# A nanobody against a mycobacterial DUF3562 protein

A helical phenylalanine lies at the heart of this site on the DUF3562 domain-containing protein from Mycobacteriaceae, with other hydrophobic side chains beside it and several arginines nearby.

Target sequence: MAGVESSERTVIEQLVDRLTSSYPDVSPETVAMIVQHEHAEFDGRPVRDFIPLFVERRARRELATSRS

Starting nanobody (VHH): EVQLVESGGGLVQPGGSLRLSCAASGRISTLNAMAWYRQAPGKGRELVAGITDEGSTTYADSVKGRFTISRDNAKNTLYLQMNSLRPEDTAVYYCVAFDDYYGYDLGGGYHLIEYWGQGTLVTVSS

Backbone model:
């Protein structure tokens, strides 16, 4: 927890909420799991200002390919 | 395979203006965001302003209302218009580009690459 700013955590939580709304055919638990997995791929990176952008883009691509 | 070349830095009096440019070349069609960071002597690098491939912008609180980031896609050039400059704006300014690509030829998976320019010095001194 010490390596993640509280504002970054808040932005990622809000992302889960937005994606849950955007992909109603996907359970909220699955959306959260995808976002958390993608967010964890950036652990240890020192430059973090754009990480939520990349997490969102990766998660949306994964969600789009899982809908069918 | 992205090269970034900054220009436009220099010495300016408080209250003055400068326009920084960052020419991007190479495989630039997949860049997701570009930004300006700055580093004052003895301090870490900090975000000044950023712009995404969709055009969304963000600014550090300390520069809001004074600095404007823009991108000319036809010229592949990122700009930072800096107005009402203050001594605390003195720093080396770095152009940065972010490419988060999927590497099919590397066994799959996403790869975030950060490209950094060499920096351009801005000195604001009376």
């Amino acid at each position: 927890m010490a390596g993640v700013e509280s504002s970054e955590r808040t932005v990622i939580e809000q992302l889960v909420d937005r994606l849950t709304s955007s992909y109603p055919d996907v359970s909220p638990e699955t959306v959260a799991m995808i976002v958390q997995h993608e967010h964890a791929e950036f652990d240890g990176r020192p430059v973090r200002d754009f990480i939520p952008l990349f997490v969102e883009r990766r998660a949306r691509r994964e969600l789009a390919t899982s809908r069918s | 395979e992205v090269q970034l070349v900054e220009s436009g830095g220099g010495l300016v009096q408080p209250g003055g203006s400068l326009r920084l440019s960052c020419a991007a070349s190479g495989r630039i069609s997949t860049l997701n965001a570009m930004a300006w960071y700055r580093q004052a002597p003895g301090k870490g690098r900090e975000l000044v302003a950023g712009i995404t491939d969709e055009g969304s912008t963000t600014y550090a609180d300390s520069v809001k209302g004074r600095f404007t980031i823009s991108r000319d896609n036809a010229k592949n050039t990122l700009y930072l218009q800096m107005n009402s400059l203050r001594p605390e704006d003195t720093a080396v300014y770095y152009c940065v580009a972010f490419d988060d690509y999927y590497g099919y030829d590397l066994g799959g998976g996403y790869h975030l690459i950060e490209y950094w320019g060499q920096g351009t010095l801005v000195t604001v001194s009376s």

That phenylalanine is target F50. Numbering runs sequentially along each chain, without an antibody scheme. All structures and mutation effects here come from computational prediction, and none is measured. Each variant mutates the reference, meaning the best binder so far, and is compared with it.

## The hydrophobic patch and its flanking arginines

What do D100M and L112W do in CDR3? Binder D100 lies against target F54 and forms a salt bridge with R58, while binder L112 rests on target F42, R45 and F54. Computed binding drops sharply, and the nanobody cannot be placed reliably. The lost charge pair or the bulk of tryptophan could be responsible.

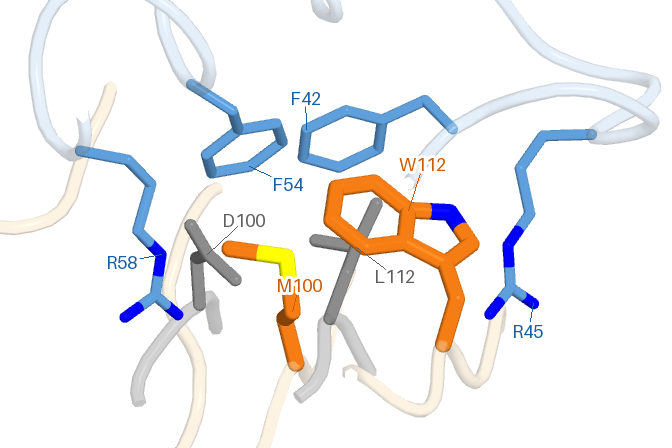
Binder L112W and D100M with target F42, R45, F54 and R58, showing old side chains in gray, new ones in orange and the target's in blue. In every panel, a dashed line is a polar contact in that particular model; only those that persist from model to model count as bonds in the text.

How do E54D and H111Y fare, where binder E54 pairs with target R57 and binder H111 grazes target R58? Predicted binding is about the same, so the reference stays. The shorter D54 hardly reaches R57, and Y111 remains marginal, suggesting that this salt bridge contributes little.

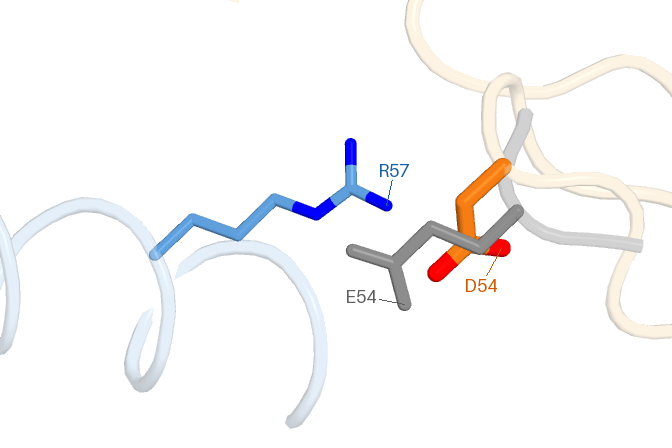
Binder E54D beside target R57.

What follows from F98Y and D100K? Binder F98 sits against target V47, F50 and F54, and D100 is the partner of target R58. The variant is predicted to bind far more weakly and has no dependable placement. A hydroxyl may be costly in this nonpolar patch, and lysine may repel R58.

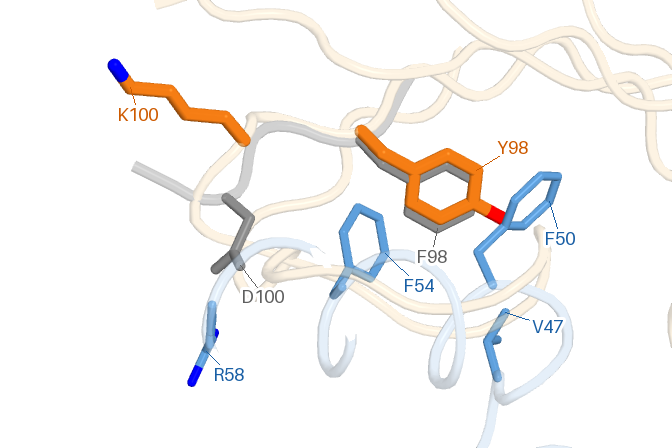
Binder F98Y and D100K, laid onto the reference pose, with target V47, F50, F54 and R58.

What about N32D, T52N and L112I, one in each CDR? Binder N32 touches target F54, binder T52 touches target L53, and L112 adds a backbone hydrogen bond with target R45 to its nonpolar contacts. The predicted loss is large, and the complex is uncertain. Greater polarity beside L53 and F54 may hurt, as may isoleucine's branching near the backbone.

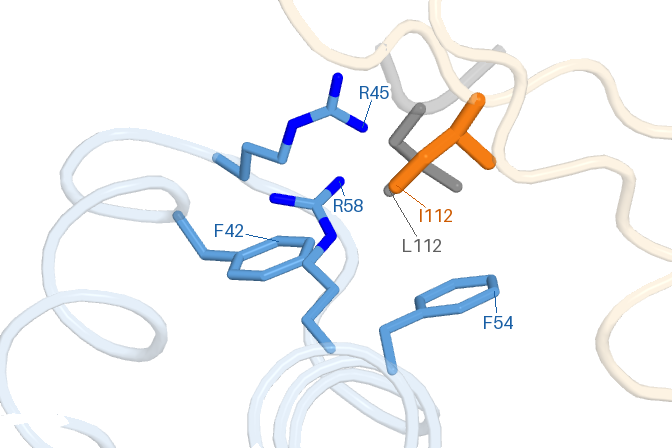
Binder L112I among target F42, R45, F54 and R58.

How does the binder respond to N32S and G103D, given that N32 leans on target F54 and G103 has no consistent partner? The pair is computed to be favorable and becomes the reference. S32 only brushes target F54 and R57, D103 makes no lasting contact, and binder Y110 now meets target E38. A small shift of the loops is possible, but the contacts do not clearly explain the gain.

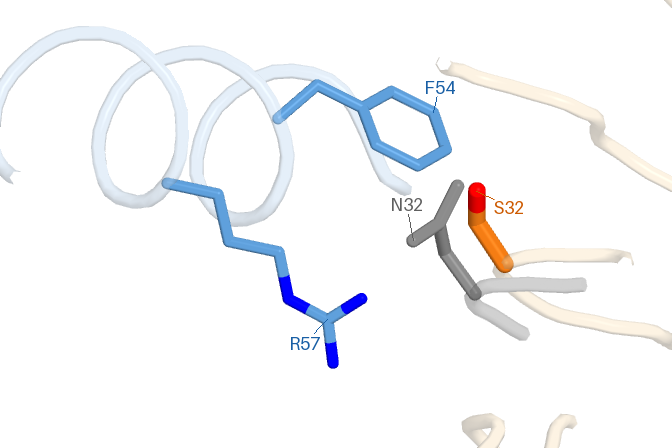
Binder N32S near target F54 and R57.

## CDR2 and the CDR3 tyrosines along the helix

What happens with G50I and Y102I, where binder G50 lies just within reach of target F50 and binder Y102 rests on target R61? Computed binding falls steeply. I102 keeps the R61 contact and I50 reaches target L53, but F50 leaves binder A33, A35 and L47 for L112 and E114. Isoleucine probably fills space that glycine leaves open for the target's ring.

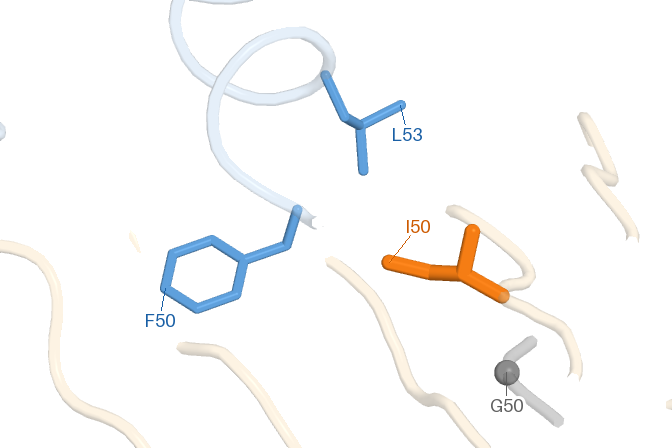
Binder G50I with target F50 and L53.

Where do D53Y and Y104W lead? Binder D53 forms a salt bridge with target R57, and in this reference binder Y104 hydrogen-bonds to target R61. The result is a predicted loss. Y53 merely skims R57, W104 has no steady partner, and binder Y110 leaves target E38. Giving up polar interactions with both arginines is the likely cost.

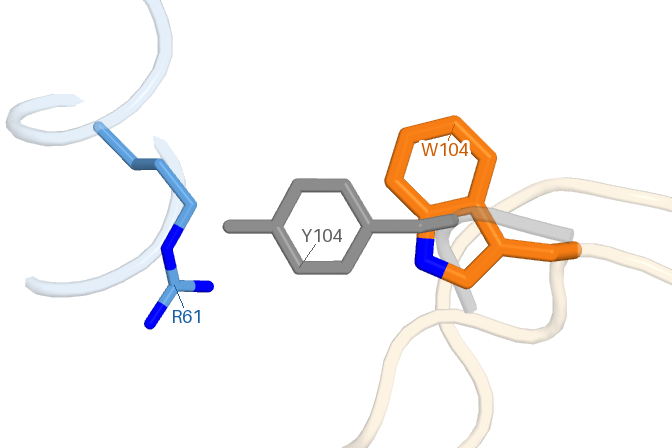
Binder Y104W beside target R61.

What if D53E lengthens the acid paired with target R57, while Y102T removes the ring lying on target R61? This is computed to be strongly unfavorable, with no trustworthy pose. Since the charge is preserved, the acid's reach or the tyrosine's broad surface may matter.

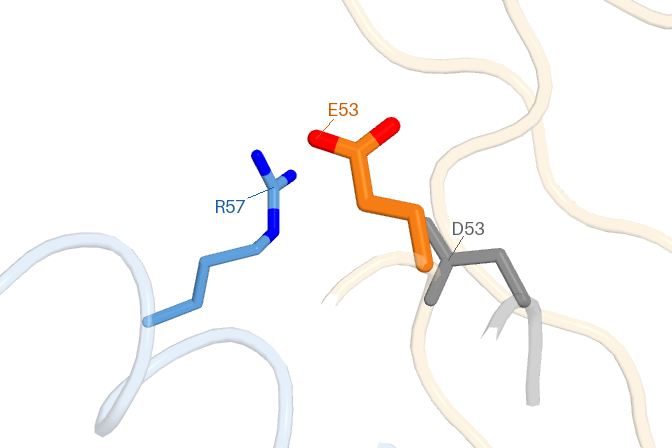
Binder D53E beside target R57.

How do Y102D and Y104D compare with the two tyrosines that meet target R61? Predicted binding is much weaker, and the arrangement of the chains is unresolved. Acids can complement arginine, but short aspartates may fail to replace the rings' surface, and flanking binder D103 with more negative charge could distort the loop.

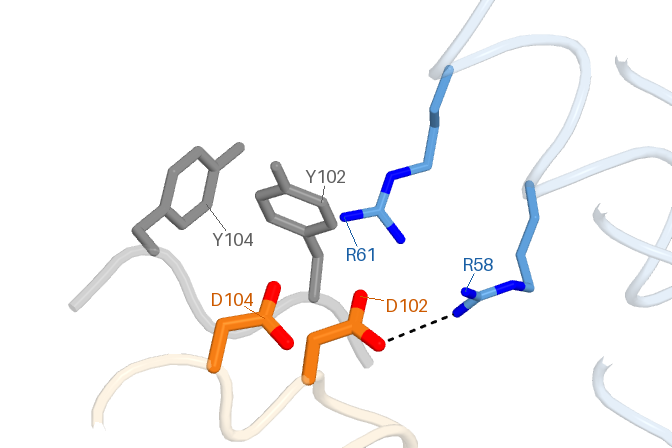
Binder Y102D and Y104D with target R58 and R61.

What comes of D53W, E54Q and L112E? Binder D53 pairs with target R57, which binder E54 now only grazes, and L112 covers target F42, R45 and F54. A large predicted loss follows, leaving no reliable contacts to inspect. Removing both acids near R57 is a plausible cause, though no mutation can be blamed individually.

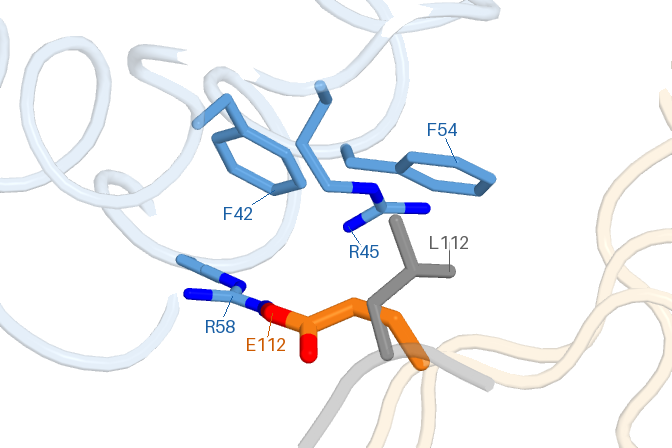
Binder L112E among target F42, R45, F54 and R58.

## Around target F50 and F54, and the charged rim

What is the effect of A33V and G109R, when binder A33 touches target F50 and binder G109 has no regular contact? Computed binding goes up, and both mutations join the reference. V33 spans target F50 and F54, binder T58 also reaches F50, and R109 lightly meets target E41. Binder Y102 and Y110 give up their contacts with target R61 and E38, respectively. Fuller coverage of the phenylalanines may explain the gain, although valine is not tested alone.

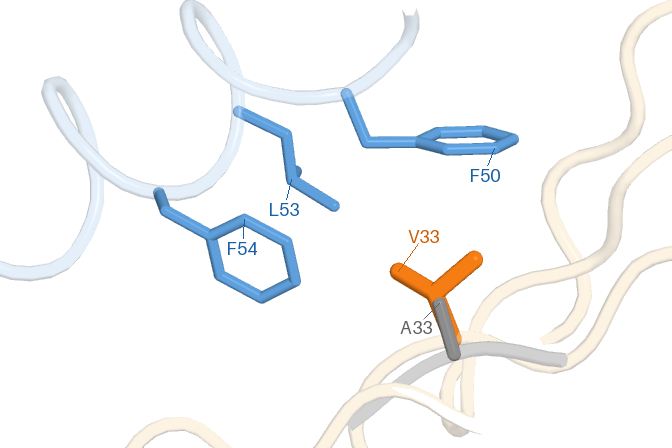
Binder A33V with target F50, L53 and F54.

What do V33F and G50L bring, replacing the valine on target F50 and F54 and the glycine at the edge of F50? They are predicted to weaken binding greatly, and no credible complex emerges. Two larger side chains probably crowd F50, consistent with the earlier variant carrying G50I.

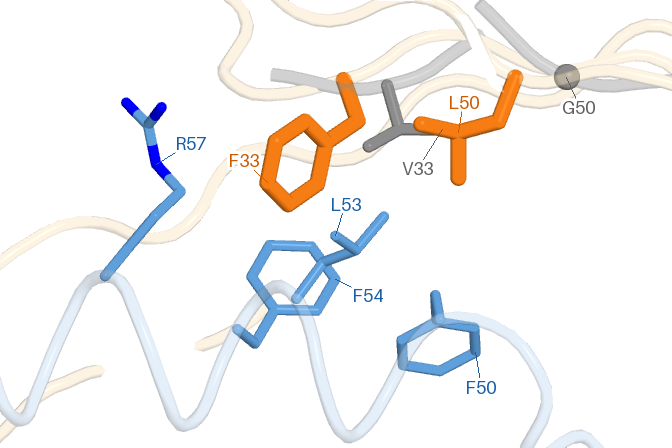
Binder V33F and G50L with target F50, L53, F54 and R57.

How do Y110L, L112K and E114D play out? Binder Y110 lies along target R58 and R61, while binder L112 and E114 both engage target R45, the latter through a salt bridge. Computed binding goes far down, and the pose is in doubt. Lysine between R45 and R58 may be repelled, and the smaller residues at 110 and 114 may lose their partners.

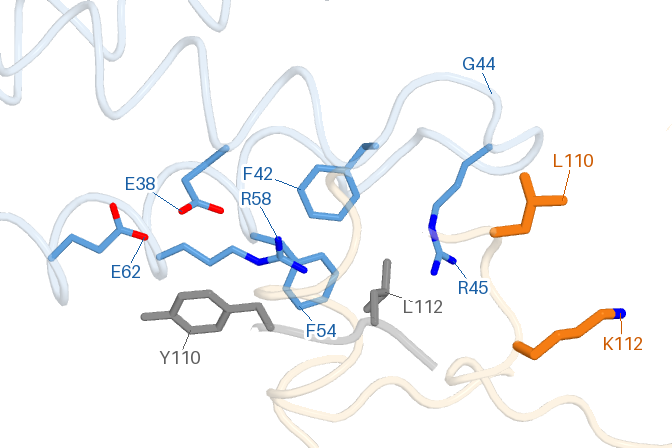
Binder Y110L and L112K, laid onto the reference pose, with target residues including F42, R45, F54 and R58.

And if E114D, shortening the partner of target R45, comes with F98N, replacing the ring on target V47, F50 and F54? The predicted loss is again large, without a settled placement. Small, polar asparagine likely leaves the hydrophobic patch poorly covered, though E114D appears in both variants and may share responsibility.

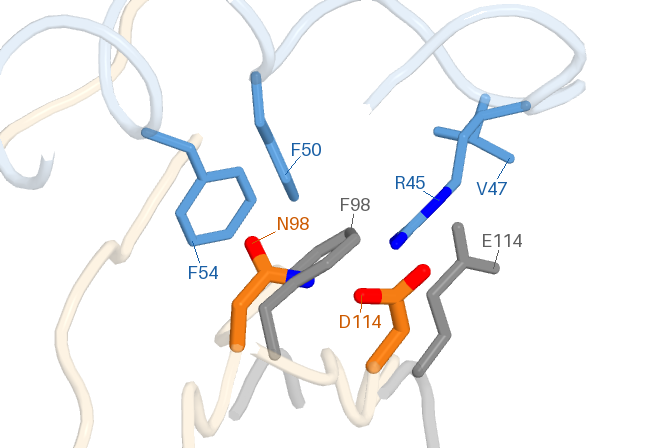
Binder F98N and E114D with target R45, V47, F50 and F54.

What results from V33Y and Y104W, where valine meets target F50 and F54 and tyrosine hydrogen-bonds to target R61? The variant is predicted to bind much more weakly. Y33 keeps both phenylalanines and adds target L53, and binder E54 pairs with target R57 again. However, W104 scarcely reaches R61, binder Y37 packs less against target D49, and binder T58 leaves F50. The lost hydrogen bond may matter, and a ring at 33 may push neighboring contacts apart.

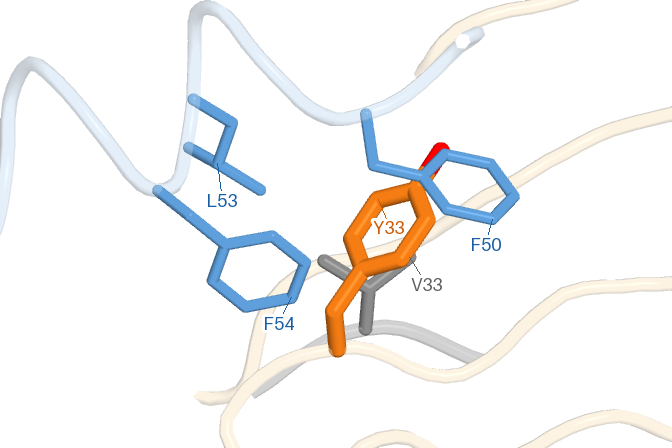
Binder V33Y with target F50, L53 and F54.

What do F98W, D100L and L112E do together? Binder F98 covers target V47, F50 and F54, binder D100 meets target F54 and R58, and binder L112 rests on target F42, R45 and F54. The variant is predicted to bind more tightly and becomes the reference.

W98 keeps the same partners with a larger ring. L100 has no stable contact, but E112 lies on F54 and takes over the salt bridge to R58. Binder R109 now pairs with target E38, although it also approaches the like charge of R58. Binder E114 trades target R45 for V47, while binder S32 and Y110 lose contact with F54 and R58, respectively.

L112E and the removal of D100 each appear earlier in variants with large predicted losses. Together they may compensate by relocating the acid that serves R58, while tryptophan may cover the patch more fully. No variant separates these effects.

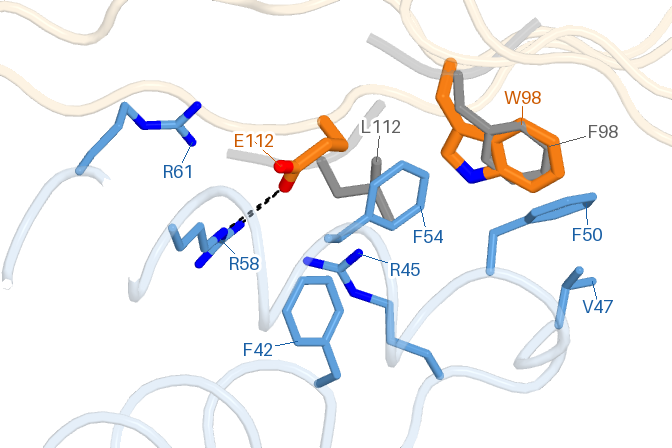
Binder L112E and F98W with target residues including V47, F50, F54 and R58.

## The whole interface

This last reference is the best design overall and is predicted to bind far more tightly than the start. It carries N32S, A33V, F98W, D100L, G103D, G109R and L112E, and its interface is modelled with confidence.

Final nanobody: EVQLVESGGGLVQPGGSLRLSCAASGRISTLSVMAWYRQAPGKGRELVAGITDEGSTTYADSVKGRFTISRDNAKNTLYLQMNSLRPEDTAVYYCVAWDLYYDYDLGGRYHEIEYWGQGTLVTVSS

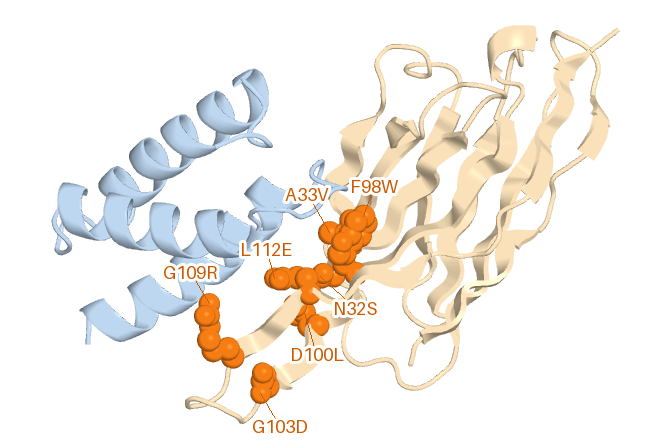
The final complex, with the target in pale blue, the binder in pale orange and side chains that differ from the start as orange spheres.

The predictions favor a close nonpolar fit around target V47, F50 and F54. The binder supplies a large aromatic at 98, a modest hydrophobic residue at 33 and glycine at 50 to leave room. Its A35, Y37, L47 and T58 also surround F50, and Y37 hydrogen-bonds to target D49.

At the rim, they favor aspartate at binder 53 for target R57 and an acid for target R58, supplied from 112 in the best design and from 100 before it. Binder R109 complements target E38, Y110 lies on target R61, and the tyrosines at 102 and 104 are retained throughout.

Because every variant combines mutations, the cautions are inferences. The predictions argue against rings at binder 33, bulk at 50, more polar residues at 98, replacing D53 or those CDR3 tyrosines, and lysine at 100 or 112 beside the target's arginines.